The target was a DUF1292 domain-containing protein from Clostridium.

Target sequence: MEKVFSFRDENGNVVKYKVKEHVEVGKNEYVIMCPENSCANYEVFRFEKEELDLVEDSDELSRIKAVSKVL

Starting minibinder sequence: NEEEIKEILKGSLEFLRELAREYGYDFDSVDPDDDDLEEIIFILRIVLRIFLRAARRDGDEELVRIVRFILEVIRDVREELIEIRRRRRERQ

A model of the two together, with the target as the first chain:
């Protein structure tokens, strides 16, 4: 069952995300999510100690895509 | 043991769920009575990081302290569950 979260962004807007996939690459763990109303637009986040960091580096994204079932 | 971990995770999820509602967040799609402990931990790991970022953005130092404490508890519980299940597989 897909999990959906809602939270407020920096502008105070409620944003809903669906969790699509959880993957591990090397020592890193990632979660792939999409906005509920735009689920063709996947966003990839890396688990950090106290953060979820958006993955923007193309080489990092390529390594994640190689193991992902949804990207 | 896994029963103790289950109770800690259930309590943490129920507490965080009610606290998050006070701040306008919703993860009601997560069932606190779910027996899939790995799924509950995975969800908590996401929610706690999102909540912590929001608390820091708002400058709510007490909330930051509470959420960081729960994050550390979940980290410890996750490590314990991994170790329990590793030892069980080795006995098979």
């Amino acid at each position: 069952m897909e999990k959906v979260f809602s939270f407020r962004d920096e502008n105070g807007n409620v944003v809903k995300y669906k969790v699509k996939e959880h993957v591990e690459v090397g020592k890193n763990e990632y979660v792939i999510m999409c906005p509920e109303n735009s689920c063709a637009n996947y966003e990839v986040f890396r688990f950090e100690k106290e953060e979820l960091d958006l993955v923007e580096d193309s080489d990092e994204l390529s390594r994640i895509k190689a193991v992902s079932k949804v990207l | 043991n896994e029963e103790e971990i289950k109770e800690i995770l259930k309590g943490s999820l129920e507490f965080l769920r009610e606290l998050a509602r006070e701040y306008g967040y919703d993860f009601d799609s997560v069932d606190p009575d779910d027996d899939d402990l790995e799924e509950i931990i995975f969800i908590l790991r996401i929610v706690l990081r999102i909540f912590l970022r929001a608390a820091r953005r708002d400058g709510d130092e007490e909330l930051v302290r509470i959420v960081r404490f729960i994050l550390e508890v979940i980290r410890d519980v996750r490590e314990e569950l991994i170790e329990i299940r590793r030892r069980r597989r080795e006995r098979q």

All structures and binding changes described here were predicted by computation, and none was confirmed by measurement.

## Candidate 1: position 26

The binder edit was Asp26 to Glu, at a strand residue whose backbone hydrogen-bonded to target Ser6. Per the model, this probably left recognition intact. Glu kept those bonds, which needed no particular side chain. The starting design remained the parent sequence.

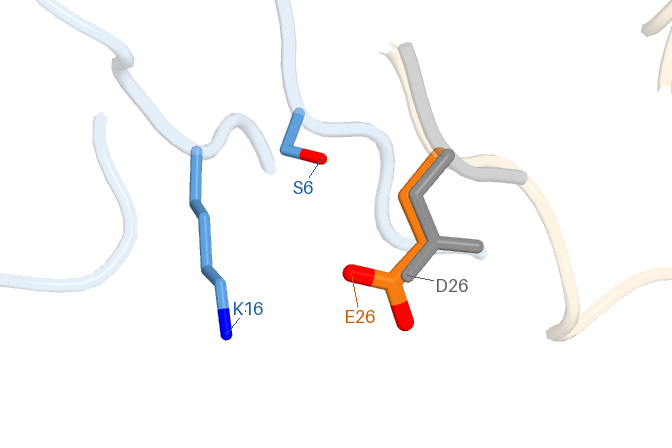
Asp26 to Glu near target Ser6 and Lys16, with the old side chain gray, the new one orange and target residues blue. Only one of the repeated predictions is pictured each time, with dashes for its possible hydrogen bonds; the text goes by what most predictions agree on, which may be fewer bonds.

## Candidate 2: position 49

Arg49 to Trp replaced a second-helix residue that lay against target Phe47 and Glu50 to Leu52 and hydrogen-bonded to the backbone of Glu48, Lys49 and Glu51. The edit sharply reduced predicted binding, and no reliable complex emerged. A rigid indole presumably could not reproduce arginine's several bonds to this loop.

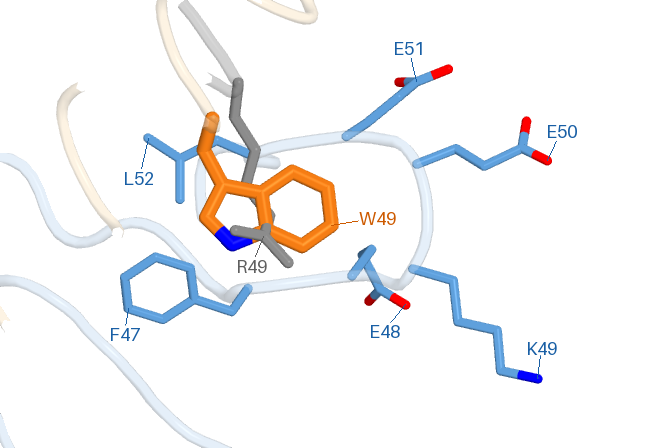
Arg49 to Trp beside target Phe47 through Leu52.

## Candidate 3: positions 25, 27 and 52

The edits were Tyr25 to Phe, Phe27 to Tyr and Leu52 to Lys. The old residues touched target Phe7 and Arg8, Phe5, and Glu50, respectively. The modelled interaction weakened. Lys52 formed salt bridges with target Glu50 and Glu51, but Phe25 and Tyr27 left the target's aromatic rings, possibly the greater cost.

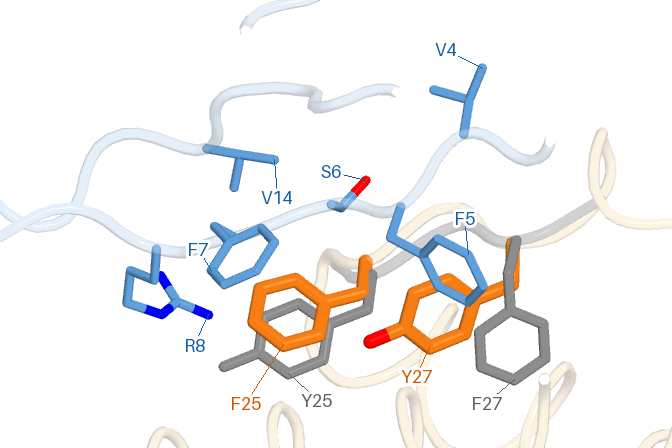
Tyr25 to Phe and Phe27 to Tyr near target Phe5, Ser6, Phe7, Arg8 and Val14.

## Candidate 4: positions 45, 49 and 57

This candidate combined Arg45 to Met, Arg49 to Lys and Arg57 to Ser. Besides Arg49's loop bonds, these residues supplied a salt bridge to target Glu29 (Arg45) and contacts with Asp9 and Glu10 (Arg57). With these edits, binding was likely to be much poorer. Met45 lost the bridge, Ser57 lost contact, and Lys49 bonded only to target Glu48, suggesting that charge alone could not replace arginine's branched hydrogen-bonding group.

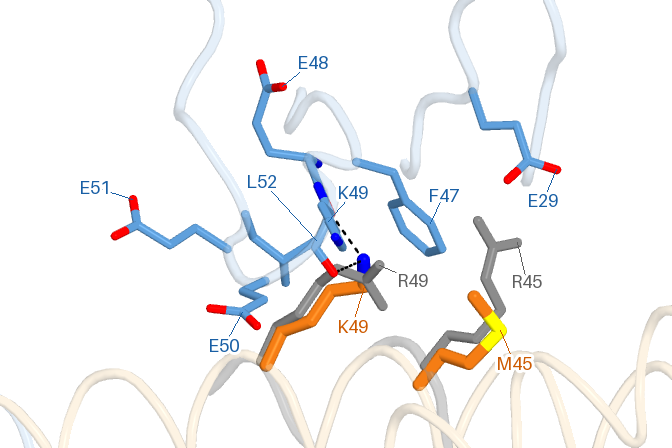
Arg49 to Lys and Arg45 to Met with target Glu29 and Phe47 through Leu52.

## Candidate 5: position 42

Phe42 to Leu altered a second-helix residue resting on target Val19, His22, Val31 and Phe47. By the model, recognition probably improved. Leu42 kept His22 and Phe47, while binder Ile46 gained target Met33, so the smaller side chain may have let the helix settle more comfortably. This became the parent sequence.

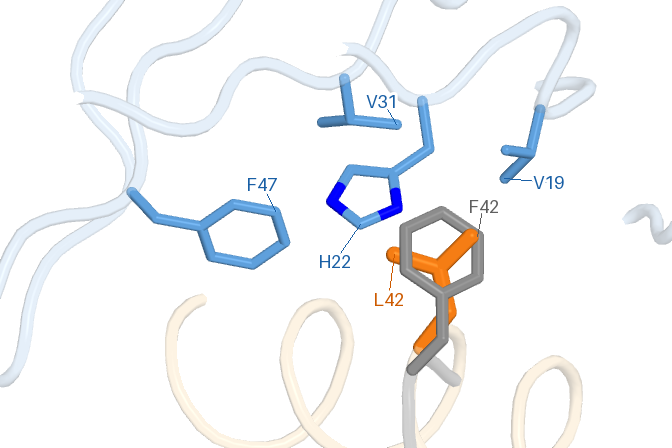
Phe42 to Leu among target Val19, His22, Val31 and Phe47.

## Candidate 6: position 71

Leu71 to Ile changed a third-helix contact with target Glu50. Predicted binding stayed about as it was. Ile71 merely grazed target Lys49, suggesting that the original contact was peripheral. The edit was not retained.

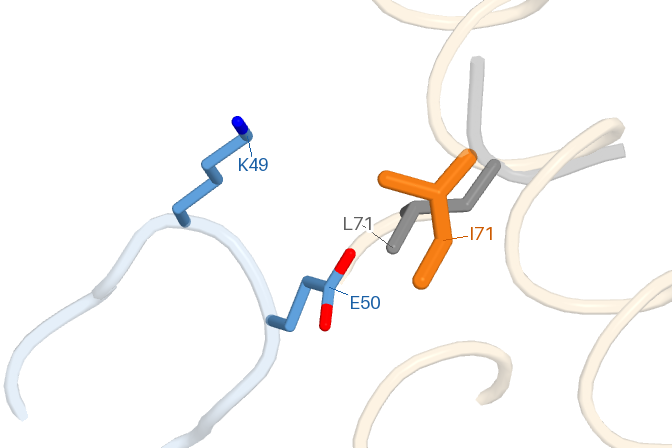
Leu71 to Ile near target Lys49 and Glu50.

## Candidate 7: positions 42, 52 and 57

The edits were Leu42 to Gly, Leu52 to Ser and Arg57 to Lys. Leu42 had touched target His22 and Phe47, Leu52 touched Glu50, and Arg57 brushed Glu10. The computed interaction weakened greatly, with no dependable binding arrangement. Removing two leucines, one for helix-destabilizing glycine, plausibly cost both packing and stability.

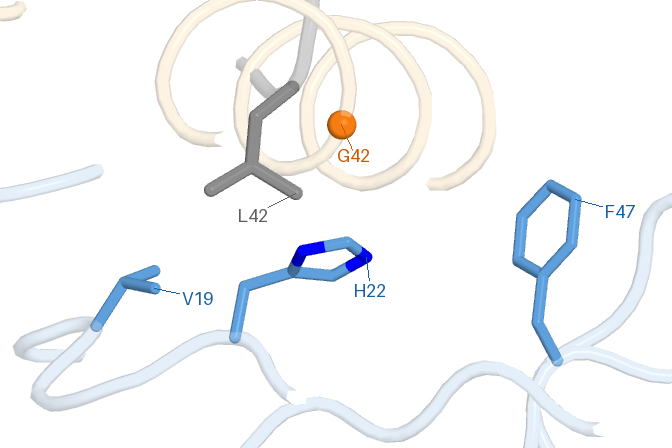
Leu42 to Gly facing target Val19, His22 and Phe47.

## Candidate 8: positions 46, 50 and 53

Ile46 to Leu, Ile50 to Trp and Arg53 to Ile came together. The isoleucines covered a hydrophobic target patch including Phe5, Phe7, Val19 and Met33, while Arg53 paired with Glu51 and Asp53. Binding was expected to be far poorer. Leu46 and Trp50 still reached the patch, but Ile53 made no salt bridges. Lost charge pairing or altered packing could have been responsible.

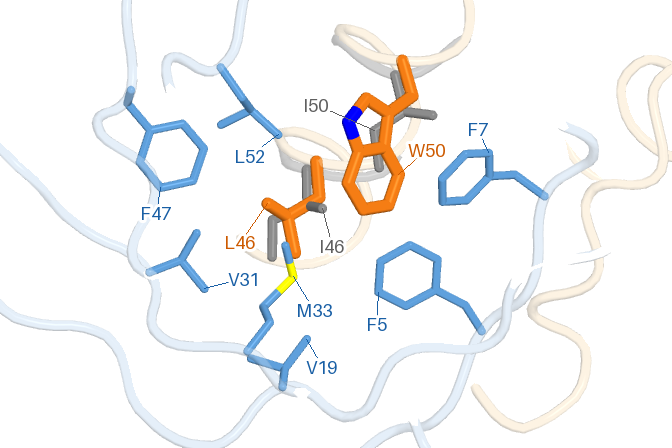
Ile46 to Leu and Ile50 to Trp against target Phe5, Phe7, Val31, Met33 and Leu52.

## Candidate 9: positions 56, 68 and 75

The edits were Arg56 to Leu, Arg68 to Gln and Arg75 to Thr. Arg56 had paired with target Glu50 and Glu51, Arg68 with Glu50, and Arg75 sat near the like-charged Lys49. Recognition probably remained intact, according to the model. Only Gln68 held contact, hydrogen-bonding to Glu50. The bridges may have been dispensable, or relieved repulsion offset their loss. The parent sequence was unchanged.

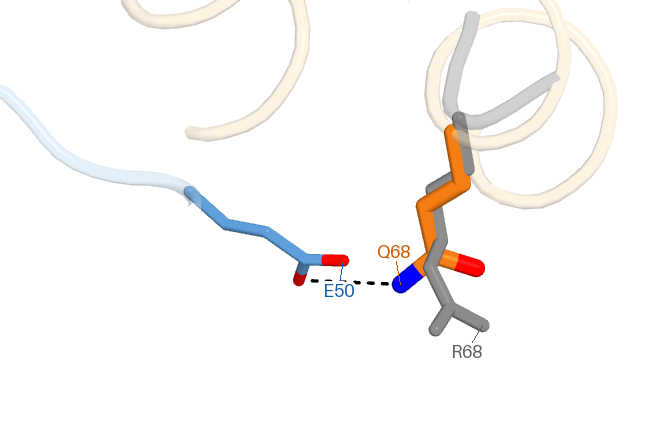
Arg68 to Gln beside target Glu50.

## Candidate 10: positions 23, 26 and 58

This candidate combined Tyr23 to Arg, Asp26 to Glu and Asp58 to Lys. Tyr23 had grazed target Arg8, Asp26 bonded to the Ser6 backbone, and Asp58 had no lasting contact. The edits boosted predicted binding, giving a new parent sequence. Arg23 made no contact, Lys58 reached target Glu10, and Glu26 now formed backbone and salt-bridge bonds with Arg8. Since Glu26 alone had been neutral, this shift in strand pairing probably depended on the accompanying edits.

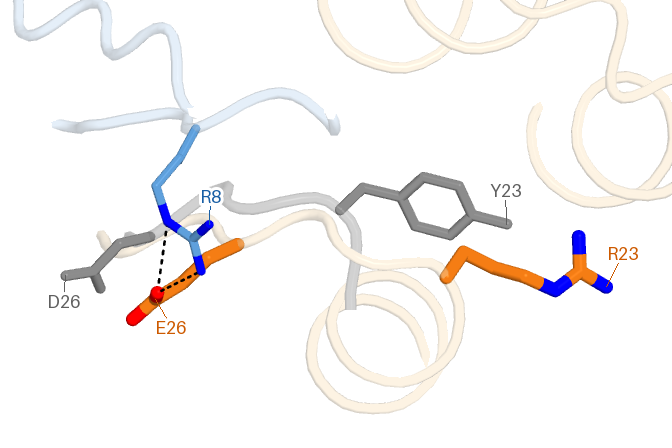
Asp26 to Glu and Tyr23 to Arg near target Arg8, with the old binder overlaid on the new pose.

## Candidate 11: position 28

Asp28 to Gly altered the strand residue now paired with the backbone of target Ser6. The predicted interaction weakened. The pairing survived, although binder Tyr25 lost target Glu10. Glycine's flexibility may have made the strand costlier to order.

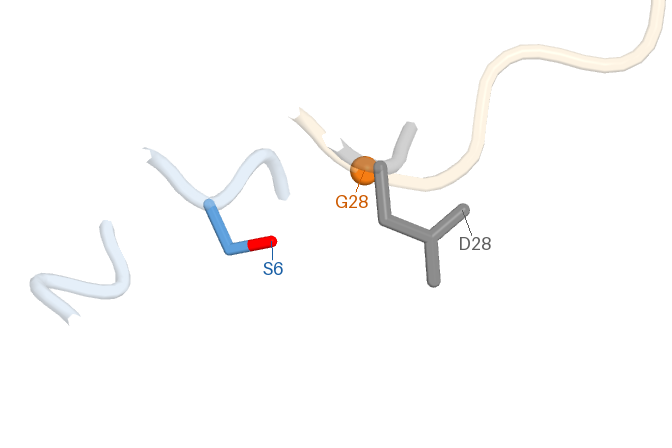
Asp28 to Gly opposite target Ser6.

## Candidate 12: positions 28, 30 and 68

Asp28 to Gly was joined by Val30 to Ile and Arg68 to Lys, at residues contacting target Ser6, Lys3 and Glu50, respectively. Binding was likely to be poorer. Gly28 and Lys68 kept their partners, while Ile30 lost contact. The glycine alone could have accounted for the decline.

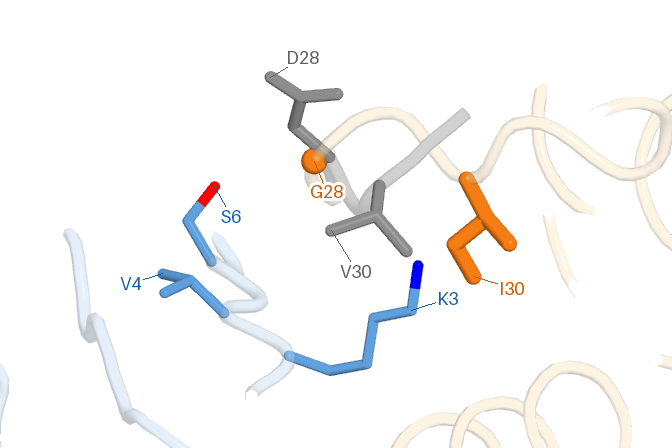
Asp28 to Gly and Val30 to Ile near target Lys3, Val4 and Ser6.

## Candidate 13: positions 25, 27 and 29

The edits were Tyr25 to Met, Phe27 to Ile and Ser29 to Tyr. Tyr25 had touched target Phe7, Asp9 and Glu10, Phe27 touched Phe7, and Ser29 skimmed Val4 and Phe5. The model indicated essentially unchanged recognition. Met25 and Ile27 preserved their contacts and Tyr29 leaned on Phe5, so aromatic rings seemed unnecessary at 25 and 27. No edit was kept.

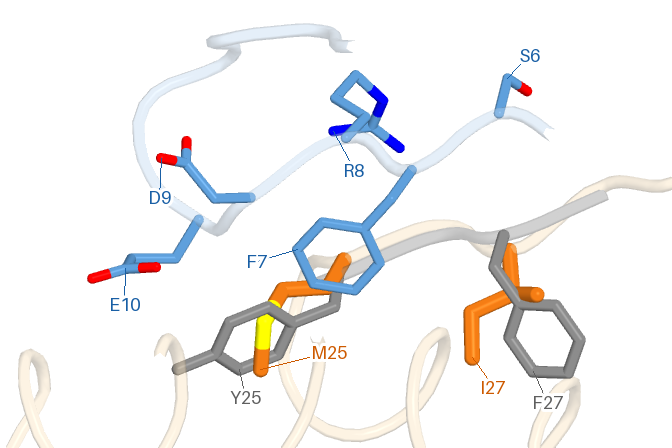
Tyr25 to Met and Phe27 to Ile along target Ser6 through Glu10.

## Candidate 14: position 56

Arg56 to Lys changed a salt-bridge partner of target Glu50 and Glu51. This left predicted binding much as it was. Lysine, also long and positive, maintained both bridges. The parent sequence stood.

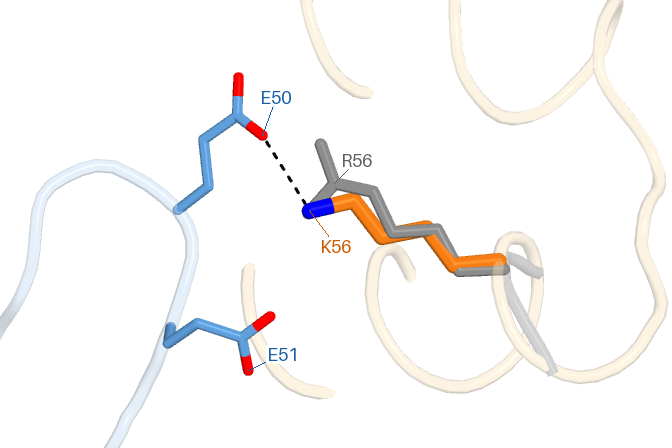
Arg56 to Lys with target Glu50 and Glu51.

## Candidate 15: positions 42, 51 and 71

Leu42 to Phe, Phe51 to Lys and Leu71 to Pro replaced residues touching the target around His22 and Phe47, at Phe7, and at Glu50, respectively. The modelled interaction became far weaker, with no trustworthy complex. Phe42 had been tolerated originally, so a charge beside target Phe7 or a proline within the third helix was the likelier cause.

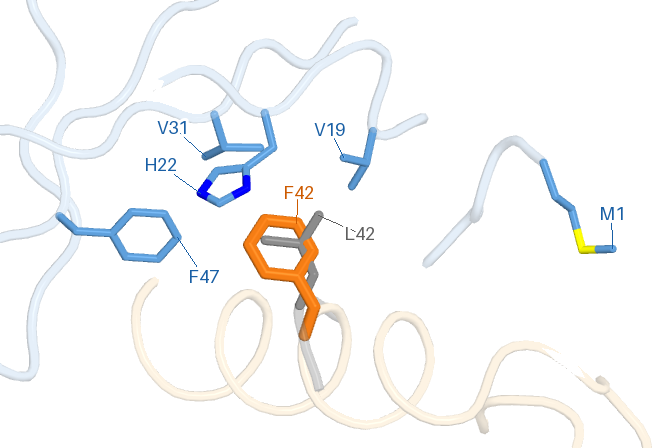
Leu42 to Phe near target Met1, Val19, His22, Val31 and Phe47.

## Candidate 16: positions 11, 28 and 74

The edits were Gly11 to Ala, Asp28 to Gly and Ile74 to Val. Only Asp28 had a steady target contact, with Ser6. Binding was expected to be poorer. Gly28 lost that pairing and only brushed target Val4 and Phe5, again consistent with a loosened strand.

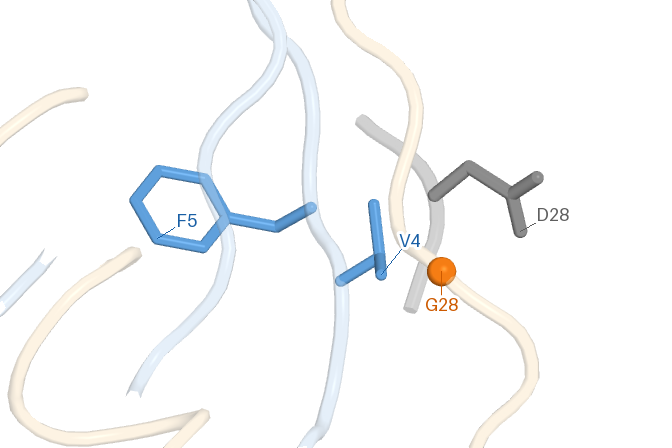
Asp28 to Gly near target Val4 and Phe5, with the old binder overlaid on the new pose.

## Candidate 17: positions 24, 45 and 68

This candidate combined Gly24 to Asn, Arg45 to Val and Arg68 to Ala. Gly24 had skimmed target Arg8 to Glu10, while the arginines paired with Glu29 and Glu50. Per the model, recognition was probably severely impaired, and no convincing complex formed. Arg68 had been replaceable before, which cast suspicion on losing Arg45 or the loop glycine.

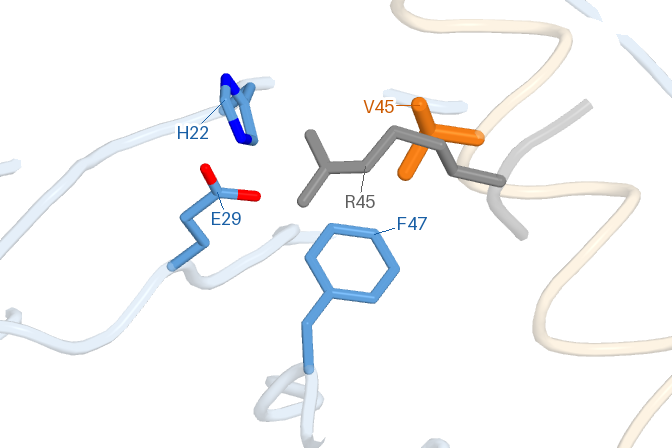
Arg45 to Val near target His22, Glu29 and Phe47.

## Candidate 18: positions 49, 53 and 71

The edits were Arg49 to Ala, Arg53 to Tyr and Leu71 to Val. Arg49 had bonded to the target's loop backbone, Arg53 paired with Glu51 and Asp53, and Leu71 touched Glu50. Predicted binding fell sharply. Val71 kept its contact, but Ala49 made no hydrogen bonds and Tyr53 disengaged, probably leaving the acidic loop unanchored.

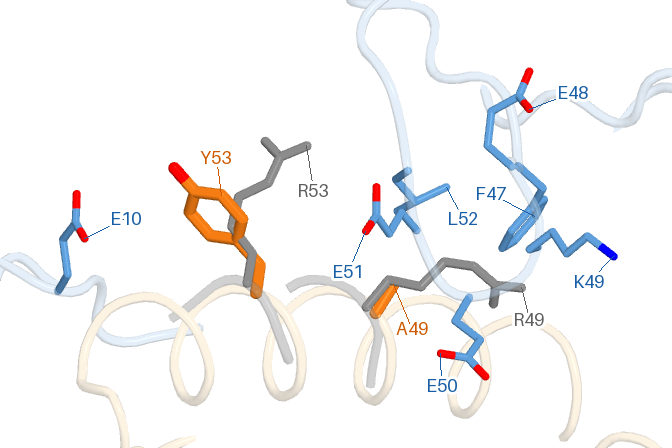
Arg49 to Ala and Arg53 to Tyr with target Glu10 and Phe47 through Leu52.

## Candidate 19: positions 27, 35 and 56

Phe27 to Ile, Asp35 to Phe and Arg56 to Lys came together. Phe27 had touched target Phe7, Arg56 paired with Glu50 and Glu51, and the loop residue Asp35 had no lasting contact. The computed interaction strengthened, and the edits were kept. Ile27 and Lys56 preserved their contacts, while Phe35 lay across target Met1, Glu2 and Lys3. That added surface was a plausible explanation, although Phe35 was never tested alone.

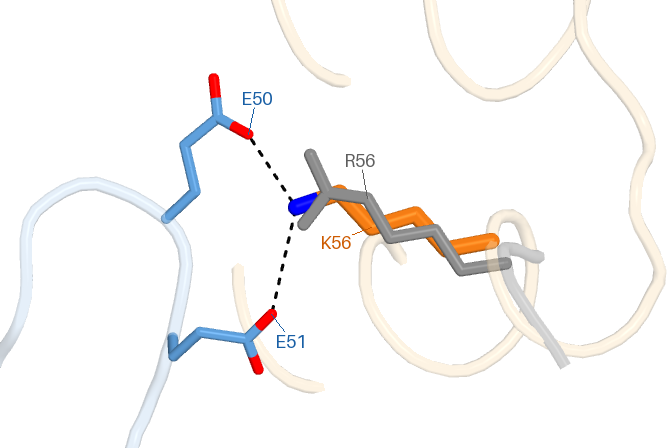
Arg56 to Lys beside target Glu50 and Glu51.

## What the predictions favored

Candidate 19 was the best overall, with far better predicted binding than the starting design. It carried Tyr23 to Arg, Asp26 to Glu, Phe27 to Ile, Asp35 to Phe, Phe42 to Leu, Arg56 to Lys and Asp58 to Lys.

Final sequence: NEEEIKEILKGSLEFLRELARERGYEIDSVDPDDFDLEEIILILRIVLRIFLRAAKRKGDEELVRIVRFILEVIRDVREELIEIRRRRRERQ

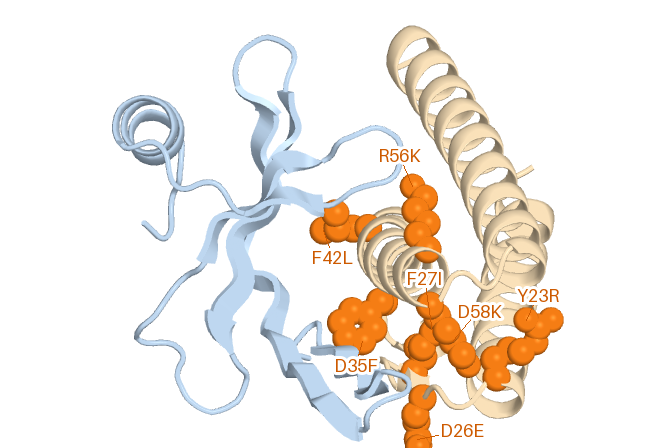
The final complex, with the target pale blue, the binder pale orange and side chains differing from the start as orange spheres.

The predictions favored a nonpolar helical face, with binder Leu42, Ile46, Ile50 and Phe51 covering the target surface around Phe5, Phe7, Met33 and Phe47. Beside it, they favored Arg49 bonding to the target's loop backbone and, on evidence from combined edits only, Arg45 and Arg53 pairing with target Glu29, Glu51 and Asp53. Binder positions 56 and 68 were more forgiving.

Along the target's first strand, the preferred design paired binder Glu26 with Arg8 and Asp28 with Ser6, and placed hydrophobic side chains at 27 and 35. The predictions argued against replacing Arg49 or putting glycine at 28, and more tentatively against glycine, proline or charge in place of the helices' nonpolar contact residues.